# Mutating a minibinder against an IS200/IS605 family transposase

The target is an IS200/IS605 family transposase from a Gemmatimonadota bacterium.

Target sequence: MPSWVYPGLAPGVRKPGLHLSAHRAFQTYAHITWHTWRRVGCIDARAAREVRIAVASAANRTGVQVVKGEVLANHIHLLVSFRPDTRISDFMRLAKSVSATRANRFVVGAVRWARGYYVATIHKSDLPRVIRYIAQQFQRHPDLIPRPSRFSDPGRKPGVNEQGIWGDLANPSHQPLNRPR

Starting binder sequence: MGYKINIRMPNAKSRDDKRQLEALKAIARELLADAEKDPSERKALEEFIKELSKLGYEVSIEFPDKQ

A model of the two together, with the target as the first chain:
């Protein structure tokens, strides 16, 4: 039985954040997807790494937090949280443009996104199911796992899968996460 | 105040890993607050912890004792 300090506050006492933060204090959760032009399976393992880095950078710059994500050969899933005043369209525009720019430095045309994206708001009680769904993308779509890059990439370590910021979270048996070895 | 939440991923060291952990902790706090107000909301918290554990996170939450 965990121990607990009784709050000691009577009903009706000011609760944290209630009196003023009703319009600003909570997070919004969304499941976001977008895909490559014509759904071409063009994203290899190096491109997927560059996409993950770019998405994390765009998220940080726009006040978005990536809760869970996975990059497949022709599309991406993100579960994100953000304050209600966040302009998610700025995040999306930045994430798509930077990811293509980063990936294409290695191979011209490595990533070409279709226009648009899909966004569904997620009630917090559904977050476990969405986390599980995203974590299972490689199992659900083994044909869309990004393939090893054809270019020589010294990588950080032989035998290590590409170290995505959230690729390890998608497959616990692959990476305890963590870091590349 | 009340709850202690610790979420770790072994070897998570990058700034982006740390931001993700803070987002997960924020979700856990919201789910705990809901469960404290309404016991029927405890299931979402338990499922969240279960999914994180499957993914390799180490999660510990110390609940207040309501004796």
């Amino acid at each position: 039985m965990p121990s607990w300090v009784y709050p000691g506050l009577a009903p009706g006492v000011r609760k944290p954040g209630l009196h003023l933060s009703a319009h600003r204090a909570f997070q919004t959760y969304a499941h976001i997807t977008w895909h490559t032009w014509r759904r071409v399976g063009c994203i290899d393992a190096r491109a997927a790494r560059e996409v993950r880095i770019a998405v994390a950078s765009a998220a940080n710059r726009t006040g978005v937090q990536v809760v869970k994500g996975e990059v497949l050969a022709n599309h991406i899933h993100l579960l994100v949280s953000f304050r209600p005043d966040t302009r998610i369209s700025d995040f999306m525009r930045l994430a798509k443009s930077v990811s293509a720019t980063r990936a294409n430095r290695f191979v011209v045309g490595a990533v070409r996104w279709a226009r648009g994206y899909y966004v569904a708001t997620i009630h917090k009680s559904d977050l476990p199911r969405v986390i599980r769904y995203i974590a299972q993308q490689f199992q659900r779509h083994p044909d869309l796992i990004p393939r090893p890059s054809r270019f020589s990439d010294p990588g950080r370590k032989p035998g290590v899968n590409e170290q995505g910021i959230w690729g390890d979270l998608a497959n616990p048996s692959h990476q305890p996460l963590n870091r590349p070895r | 105040m009340g709850y202690k939440i610790n979420i770790r991923m072994p070897n998570a060291k990058s700034r982006d890993d740390k931001r993700q952990l803070e987002a997960l902790k924020a979700i856990a706090r919201e789910l705990l607050a809901d469960a404290e107000k309404d016991p029927s909301e405890r299931k979402a918290l338990e499922e969240f912890i279960k999914e994180l554990s499957k993914l390799g996170y180490e999660v510990s939450i110390e609940f207040p004792d309501k004796q």

All structures and binding effects described here are computed; none are measured.

## Mutant 1

Do A12→L, E30→Q and L55→M make the binder stick better?

Prediction: No, binding gets far worse, so the starting design remains the parent sequence, the best so far. In it, binder E30 hydrogen-bonds to target Y29 and forms a salt bridge with target K124, while binder L55 only grazes the target. The mutant cannot be placed reliably, leaving the cause unknown.

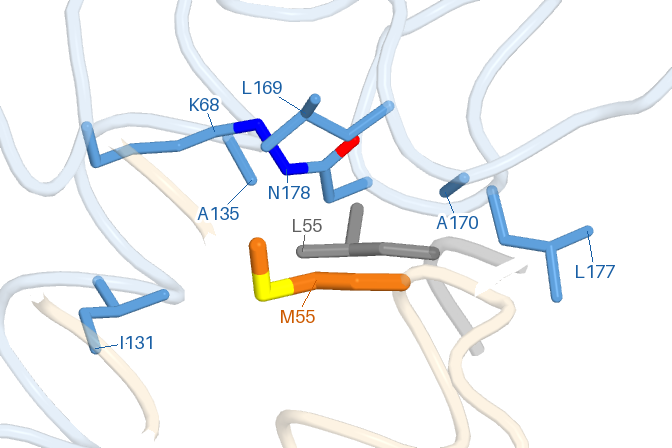
L55→M near target K68, I131 and L169, with the old side chain gray, the new one orange and target residues blue. Each close-up shows one of several predicted models, with close polar atoms joined by dashes; some don't hold up in repeat predictions, and the text doesn't count them.

## Mutant 2

What happens to binding with P10→N, Y57→E and E62→K?

Prediction: It likely goes down. None of the original residues holds a steady target contact, and the mutant has no dependable pose, so contacts do not explain the loss.

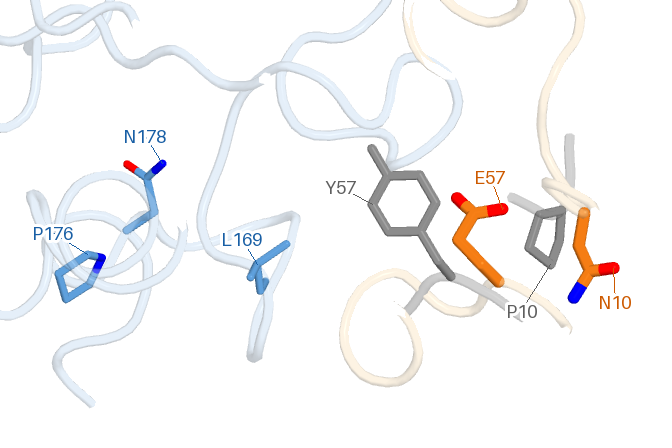
P10→N and Y57→E, with target L169, P176 and N178.

## Mutant 3

For binding, is A12→Y with Q20→L an upgrade or a downgrade?

Prediction: A downgrade. Binder Q20 hydrogen-bonds to the backbone of target V67, which a leucine side chain cannot do. That may contribute, but the mutant's placement is uncertain and neither mutation is tested alone.

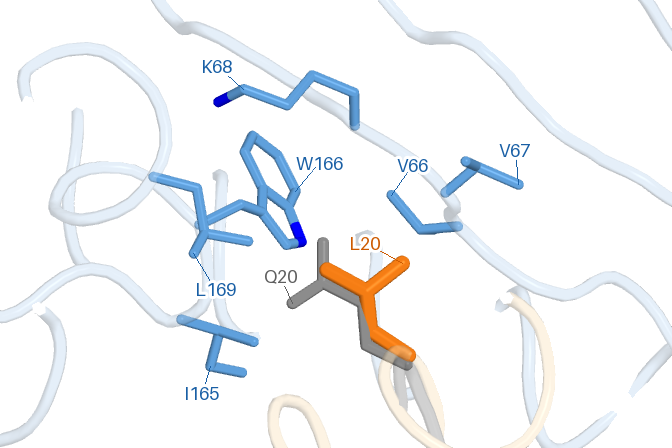
Q20→L laid onto the parent's pose, near target V66, V67 and W166.

## Mutant 4

Do K37→E and L52→I strengthen the binder's hold?

Prediction: Yes, binding improves, and this mutant becomes the parent sequence. Neither position touches the target steadily, before or after. The pose shifts, suggesting an indirect effect.

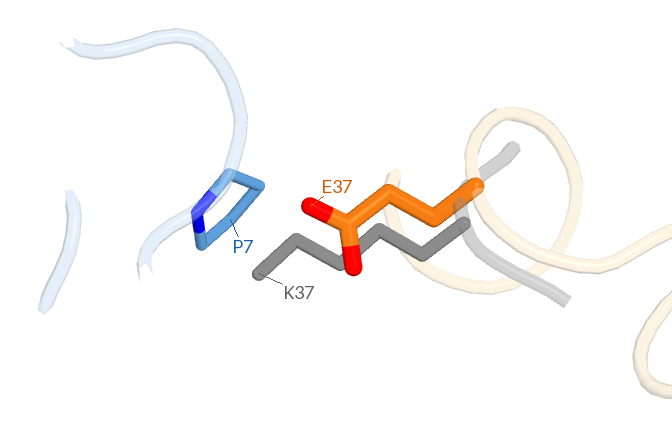
K37→E, with target P7.

## Mutant 5

How does binding respond to R15→D, D16→G, R19→N and L55→M?

Prediction: It likely goes up, and all four mutations carry forward. In a shifted pose, binder N19 keeps arginine's hydrogen bond to target N60, adds one to the backbone of target V66 and rests against target Q65. A short amide may suit this strand, though its effect is not isolated. Binder M55 still meets target K68 but lacks leucine's contacts with target D168 and L169.

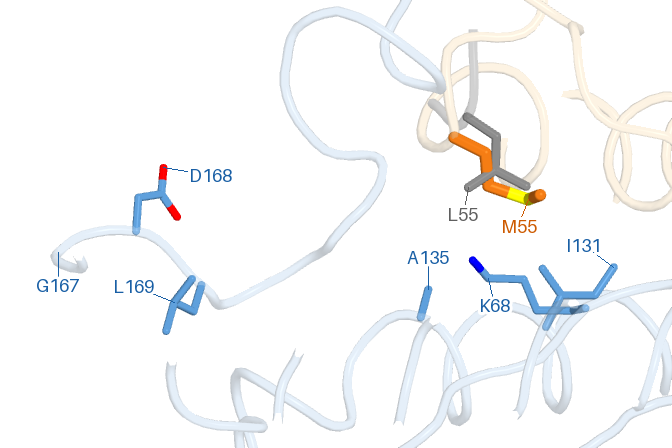
L55→M beside target K68, D168 and L169.

## Mutant 6

Is N19→Y an upgrade or a downgrade?

Prediction: A downgrade. Tyrosine still hydrogen-bonds to target N60 but gives up the contacts with target Q65 and V66. The bulky ring probably cannot fit the strand as asparagine does, and a new bond from binder D17 to the backbone of target G167 appears not to compensate.

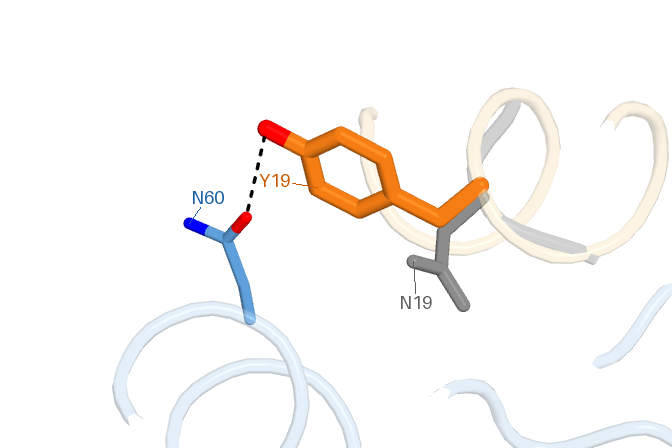
N19→Y beside target N60, with the old binder laid onto the new pose.

## Mutant 7

Does E22→A make the binder stick better?

Prediction: Yes, binding improves, and A22 joins the parent sequence. Both side chains merely brush target Q65. The benefit may arise elsewhere, as binder S14 and D15 gain contacts with target N161.

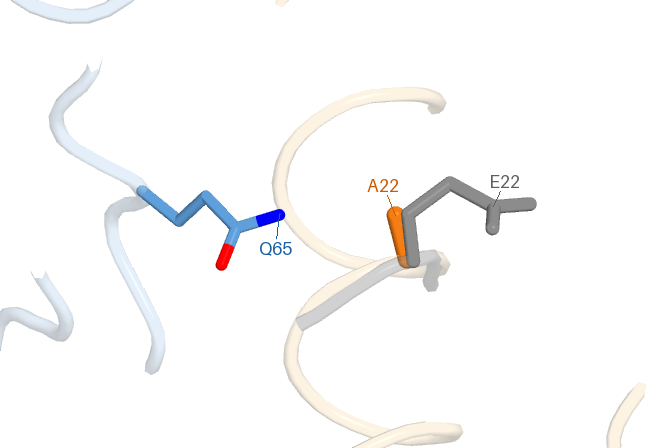
E22→A beside target Q65.

## Mutant 8

What happens to binding with D15→T, I27→V and E51→Y?

Prediction: It likely drops sharply. In the parent sequence, binder D15 meets target N161, binder I27 nestles against target Y29, V67 and L127, and binder E51 forms a salt bridge with target R132. Valine would fill less of that hydrophobic patch, and tyrosine would remove the charge pairing. Without a reliable pose, these remain possibilities.

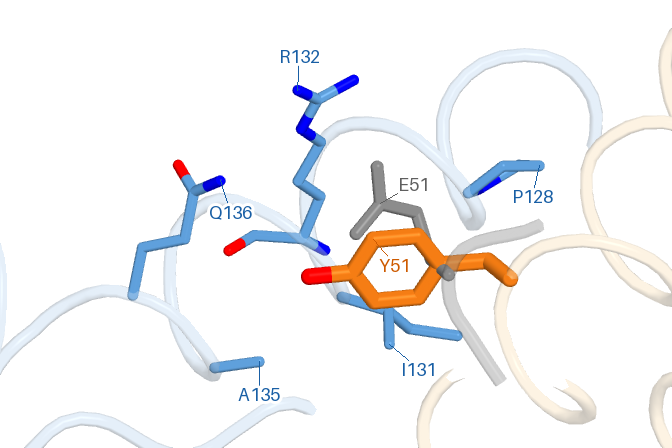
E51→Y near target P128, I131 and R132.

## Mutant 9

Are D15→A, Y57→F and E62→T together an upgrade or a downgrade?

Prediction: A large upgrade, giving a new parent sequence. The pose shifts, and binder F57 lies against target L169, where tyrosine had no steady contact. Shedding the hydroxyl plausibly suits this nonpolar neighbor, though the other mutations may contribute. Binder N19 also gains packing against target N60, while the contacts with target N161 disappear, suggesting they are dispensable.

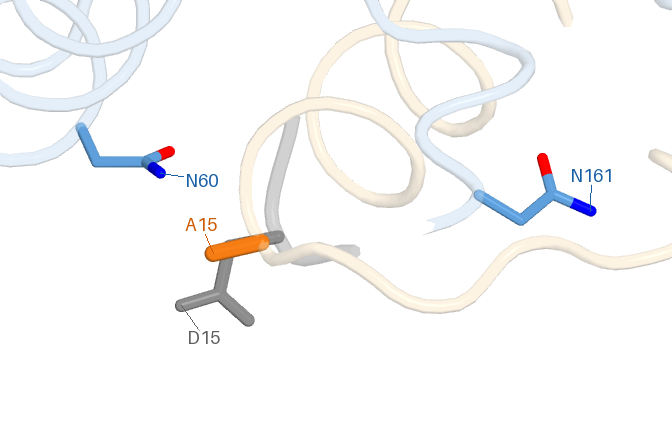
D15→A, with target N60 and N161.

## Mutant 10

Does K13→Q tighten binding?

Prediction: No, binding stays roughly where it was, and the parent sequence keeps K13. Neither residue engages the target steadily from this binder loop, so the charge probably matters little.

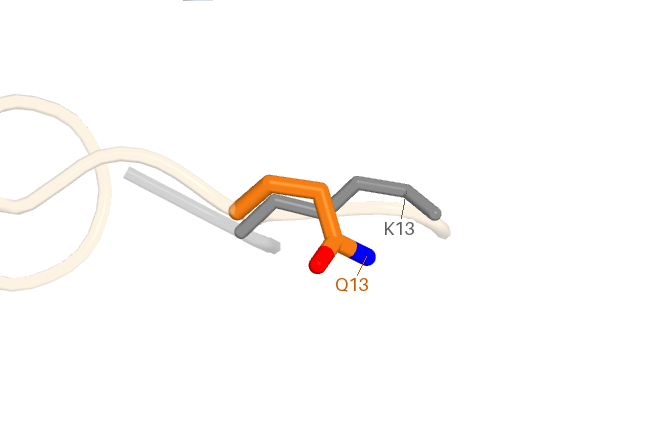
K13→Q, with no target residue near enough to draw.

## Mutant 11

What do I7→V, A12→I, E41→K and A44→T do to binding?

Prediction: It likely goes up, and all four enter the parent sequence. Only binder position 44 has steady target contacts: alanine meets target S125, whereas threonine also reaches target P128. The slightly larger side chain may fill space along this helix, but indirect effects from the other mutations remain possible.

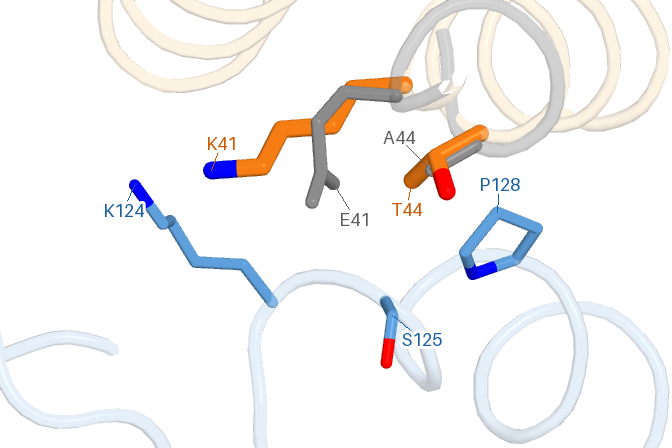
A44→T and E41→K, with target K124, S125 and P128.

## Mutant 12

Is the combination of E47→R, K54→G and F57→R an upgrade or a downgrade?

Prediction: A large downgrade. Binder R57 trades packing against target L169 for a hydrogen bond to the backbone of target G164, and binder M9 loses that leucine too. Disrupting this hydrophobic cluster is a plausible cause. Glycine at binder position 54 may also loosen its helix, while binder R47 still touches target P128.

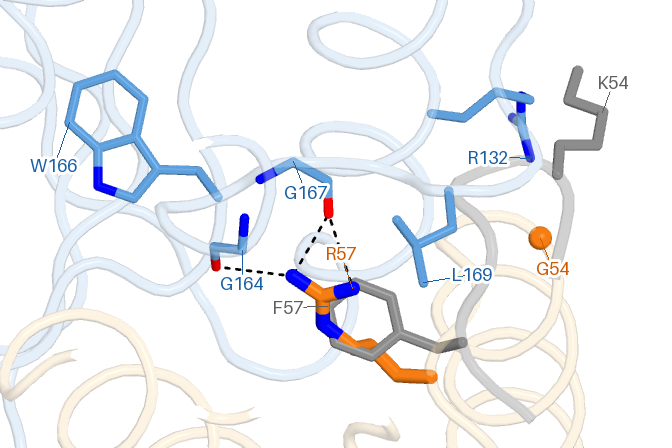
F57→R and K54→G, with target R132, G164 and L169.

## Mutant 13

Do N6→E, E30→Q and K66→E make the binder stick better?

Prediction: No, binding is about the same, and the parent sequence stands. Binder Q30 loses the salt bridge to target K124 but keeps the hydrogen bond to target Y29; the other two positions make no steady contact. The charge at position 30 seems optional here, hinting that E30→Q alone does not explain mutant 1.

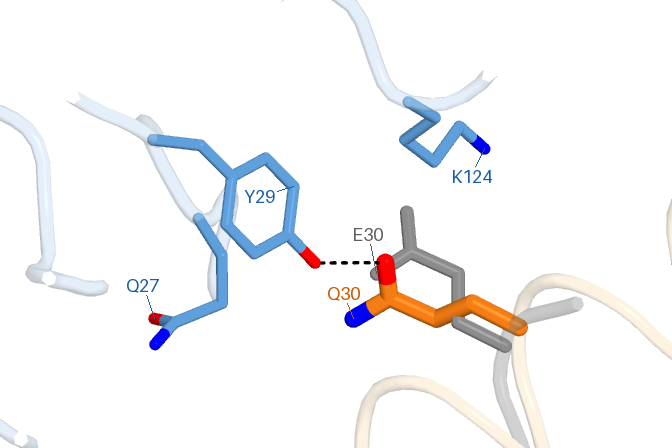
E30→Q near target Q27, Y29 and K124.

## Mutant 14

What happens to binding with I5→L, M9→L, V59→A and T62→E?

Prediction: It likely goes down. Binder L9 loses methionine's contact with target L169, perhaps for lack of reach, and binder D17 lets go of target G164 and I165. The other mutations sit in binder strands without steady target contacts and could act through the fold.

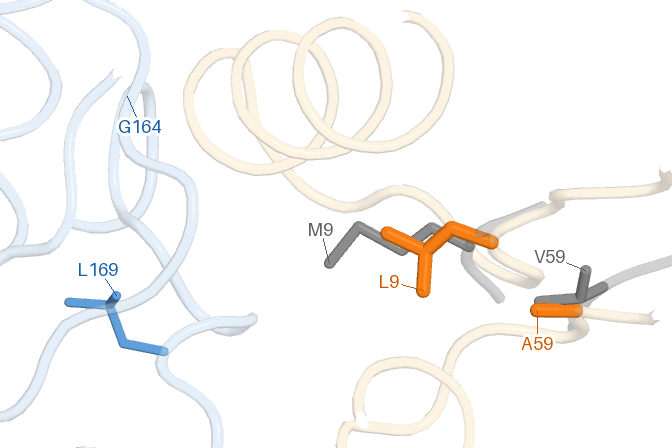
M9→L and V59→A, with target G164 and L169.

## Mutant 15

Do A15→P, D17→A, E47→H and F48→L amount to an upgrade or a downgrade?

Prediction: A downgrade. Binder L48 only skims target I131, which the larger phenylalanine presses against. Binder A17 loses aspartate's hydrogen bond to target I165, although its backbone bonds to target G164. Thinner packing may contribute, but several contacts rearrange at once.

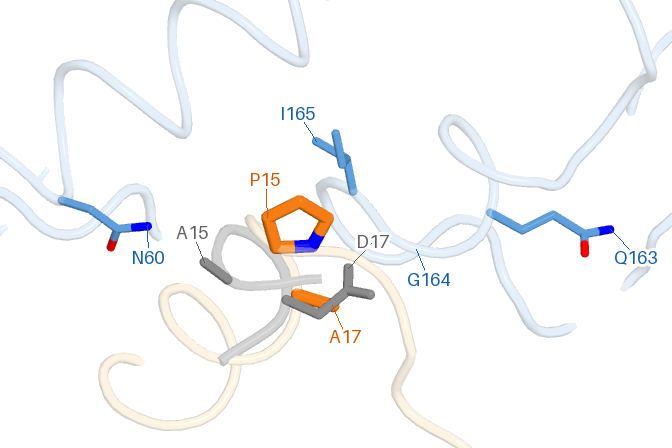
D17→A and A15→P, with target N60, G164 and I165.

## Mutant 16

Do M9→L, G16→P, Q20→E and F48→M improve the binder's grip?

Prediction: No, binding gets far worse. The pose shifts, and binder L9 again misses target L169. Binder E20 bonds to the backbone of target W166 instead of V67, possibly because glutamate lacks glutamine's hydrogen-bond donor. Binder M48 spreads across target L127, P128 and I131, but binder D17 loses its contacts. No single mutation can be blamed.

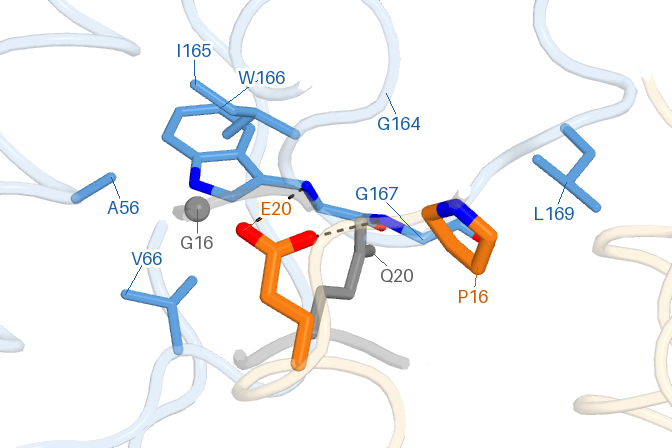
Q20→E and G16→P, with target V66, G164 and W166.

## The best design overall

Mutant 11 is the best design, with a confidently modelled interface and far better predicted binding than the start. It accumulates the mutations of mutants 4, 5, 7, 9 and 11, with A15 superseding D15.

Final binder sequence: MGYKINVRMPNIKSAGDKNQLAALKAIARELLADAEEDPSKRKTLEEFIKEISKMGFEVSITFPDKQ

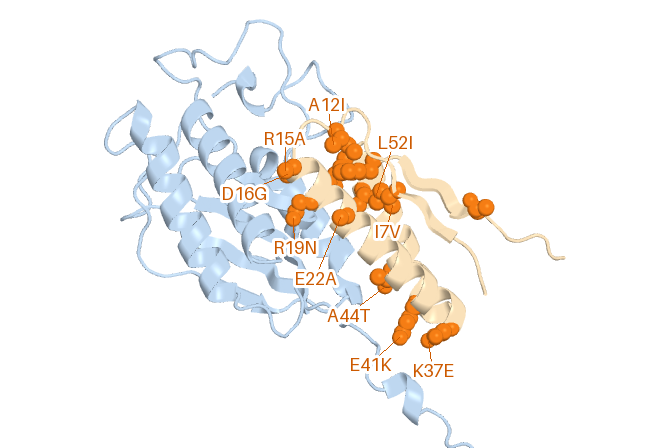
The final complex, with the target pale blue, the binder pale orange and side chains that differ from the start as orange spheres.

## What this target wants

Along the target strand around V66 and V67, the predictions favor amides that bond to the backbone: binder N19 and Q20. Nearby, binder D17 holds the target loop at G164 and I165.

They also favor nonpolar side chains on the target's hydrophobic patches: binder I27 against target Y29, V67 and L127, binder F48 against target I131, and binder M9 and F57 against target L169. Binder M55 rests on target K68, and the compact binder T44 fits beside target S125 and P128.

Acidic binder residues D34 and E51 pair with target K124 and R132, respectively. Binder position 30 appears to accept glutamate or glutamine, both of which bond to target Y29.

The clearest thing to avoid is tyrosine at binder position 19, which lowers predicted binding on its own. Charged residues at 57, leucine at 9 and replacements at 20, 27, 48 or 51 also warrant caution, though that evidence comes only from combined mutations.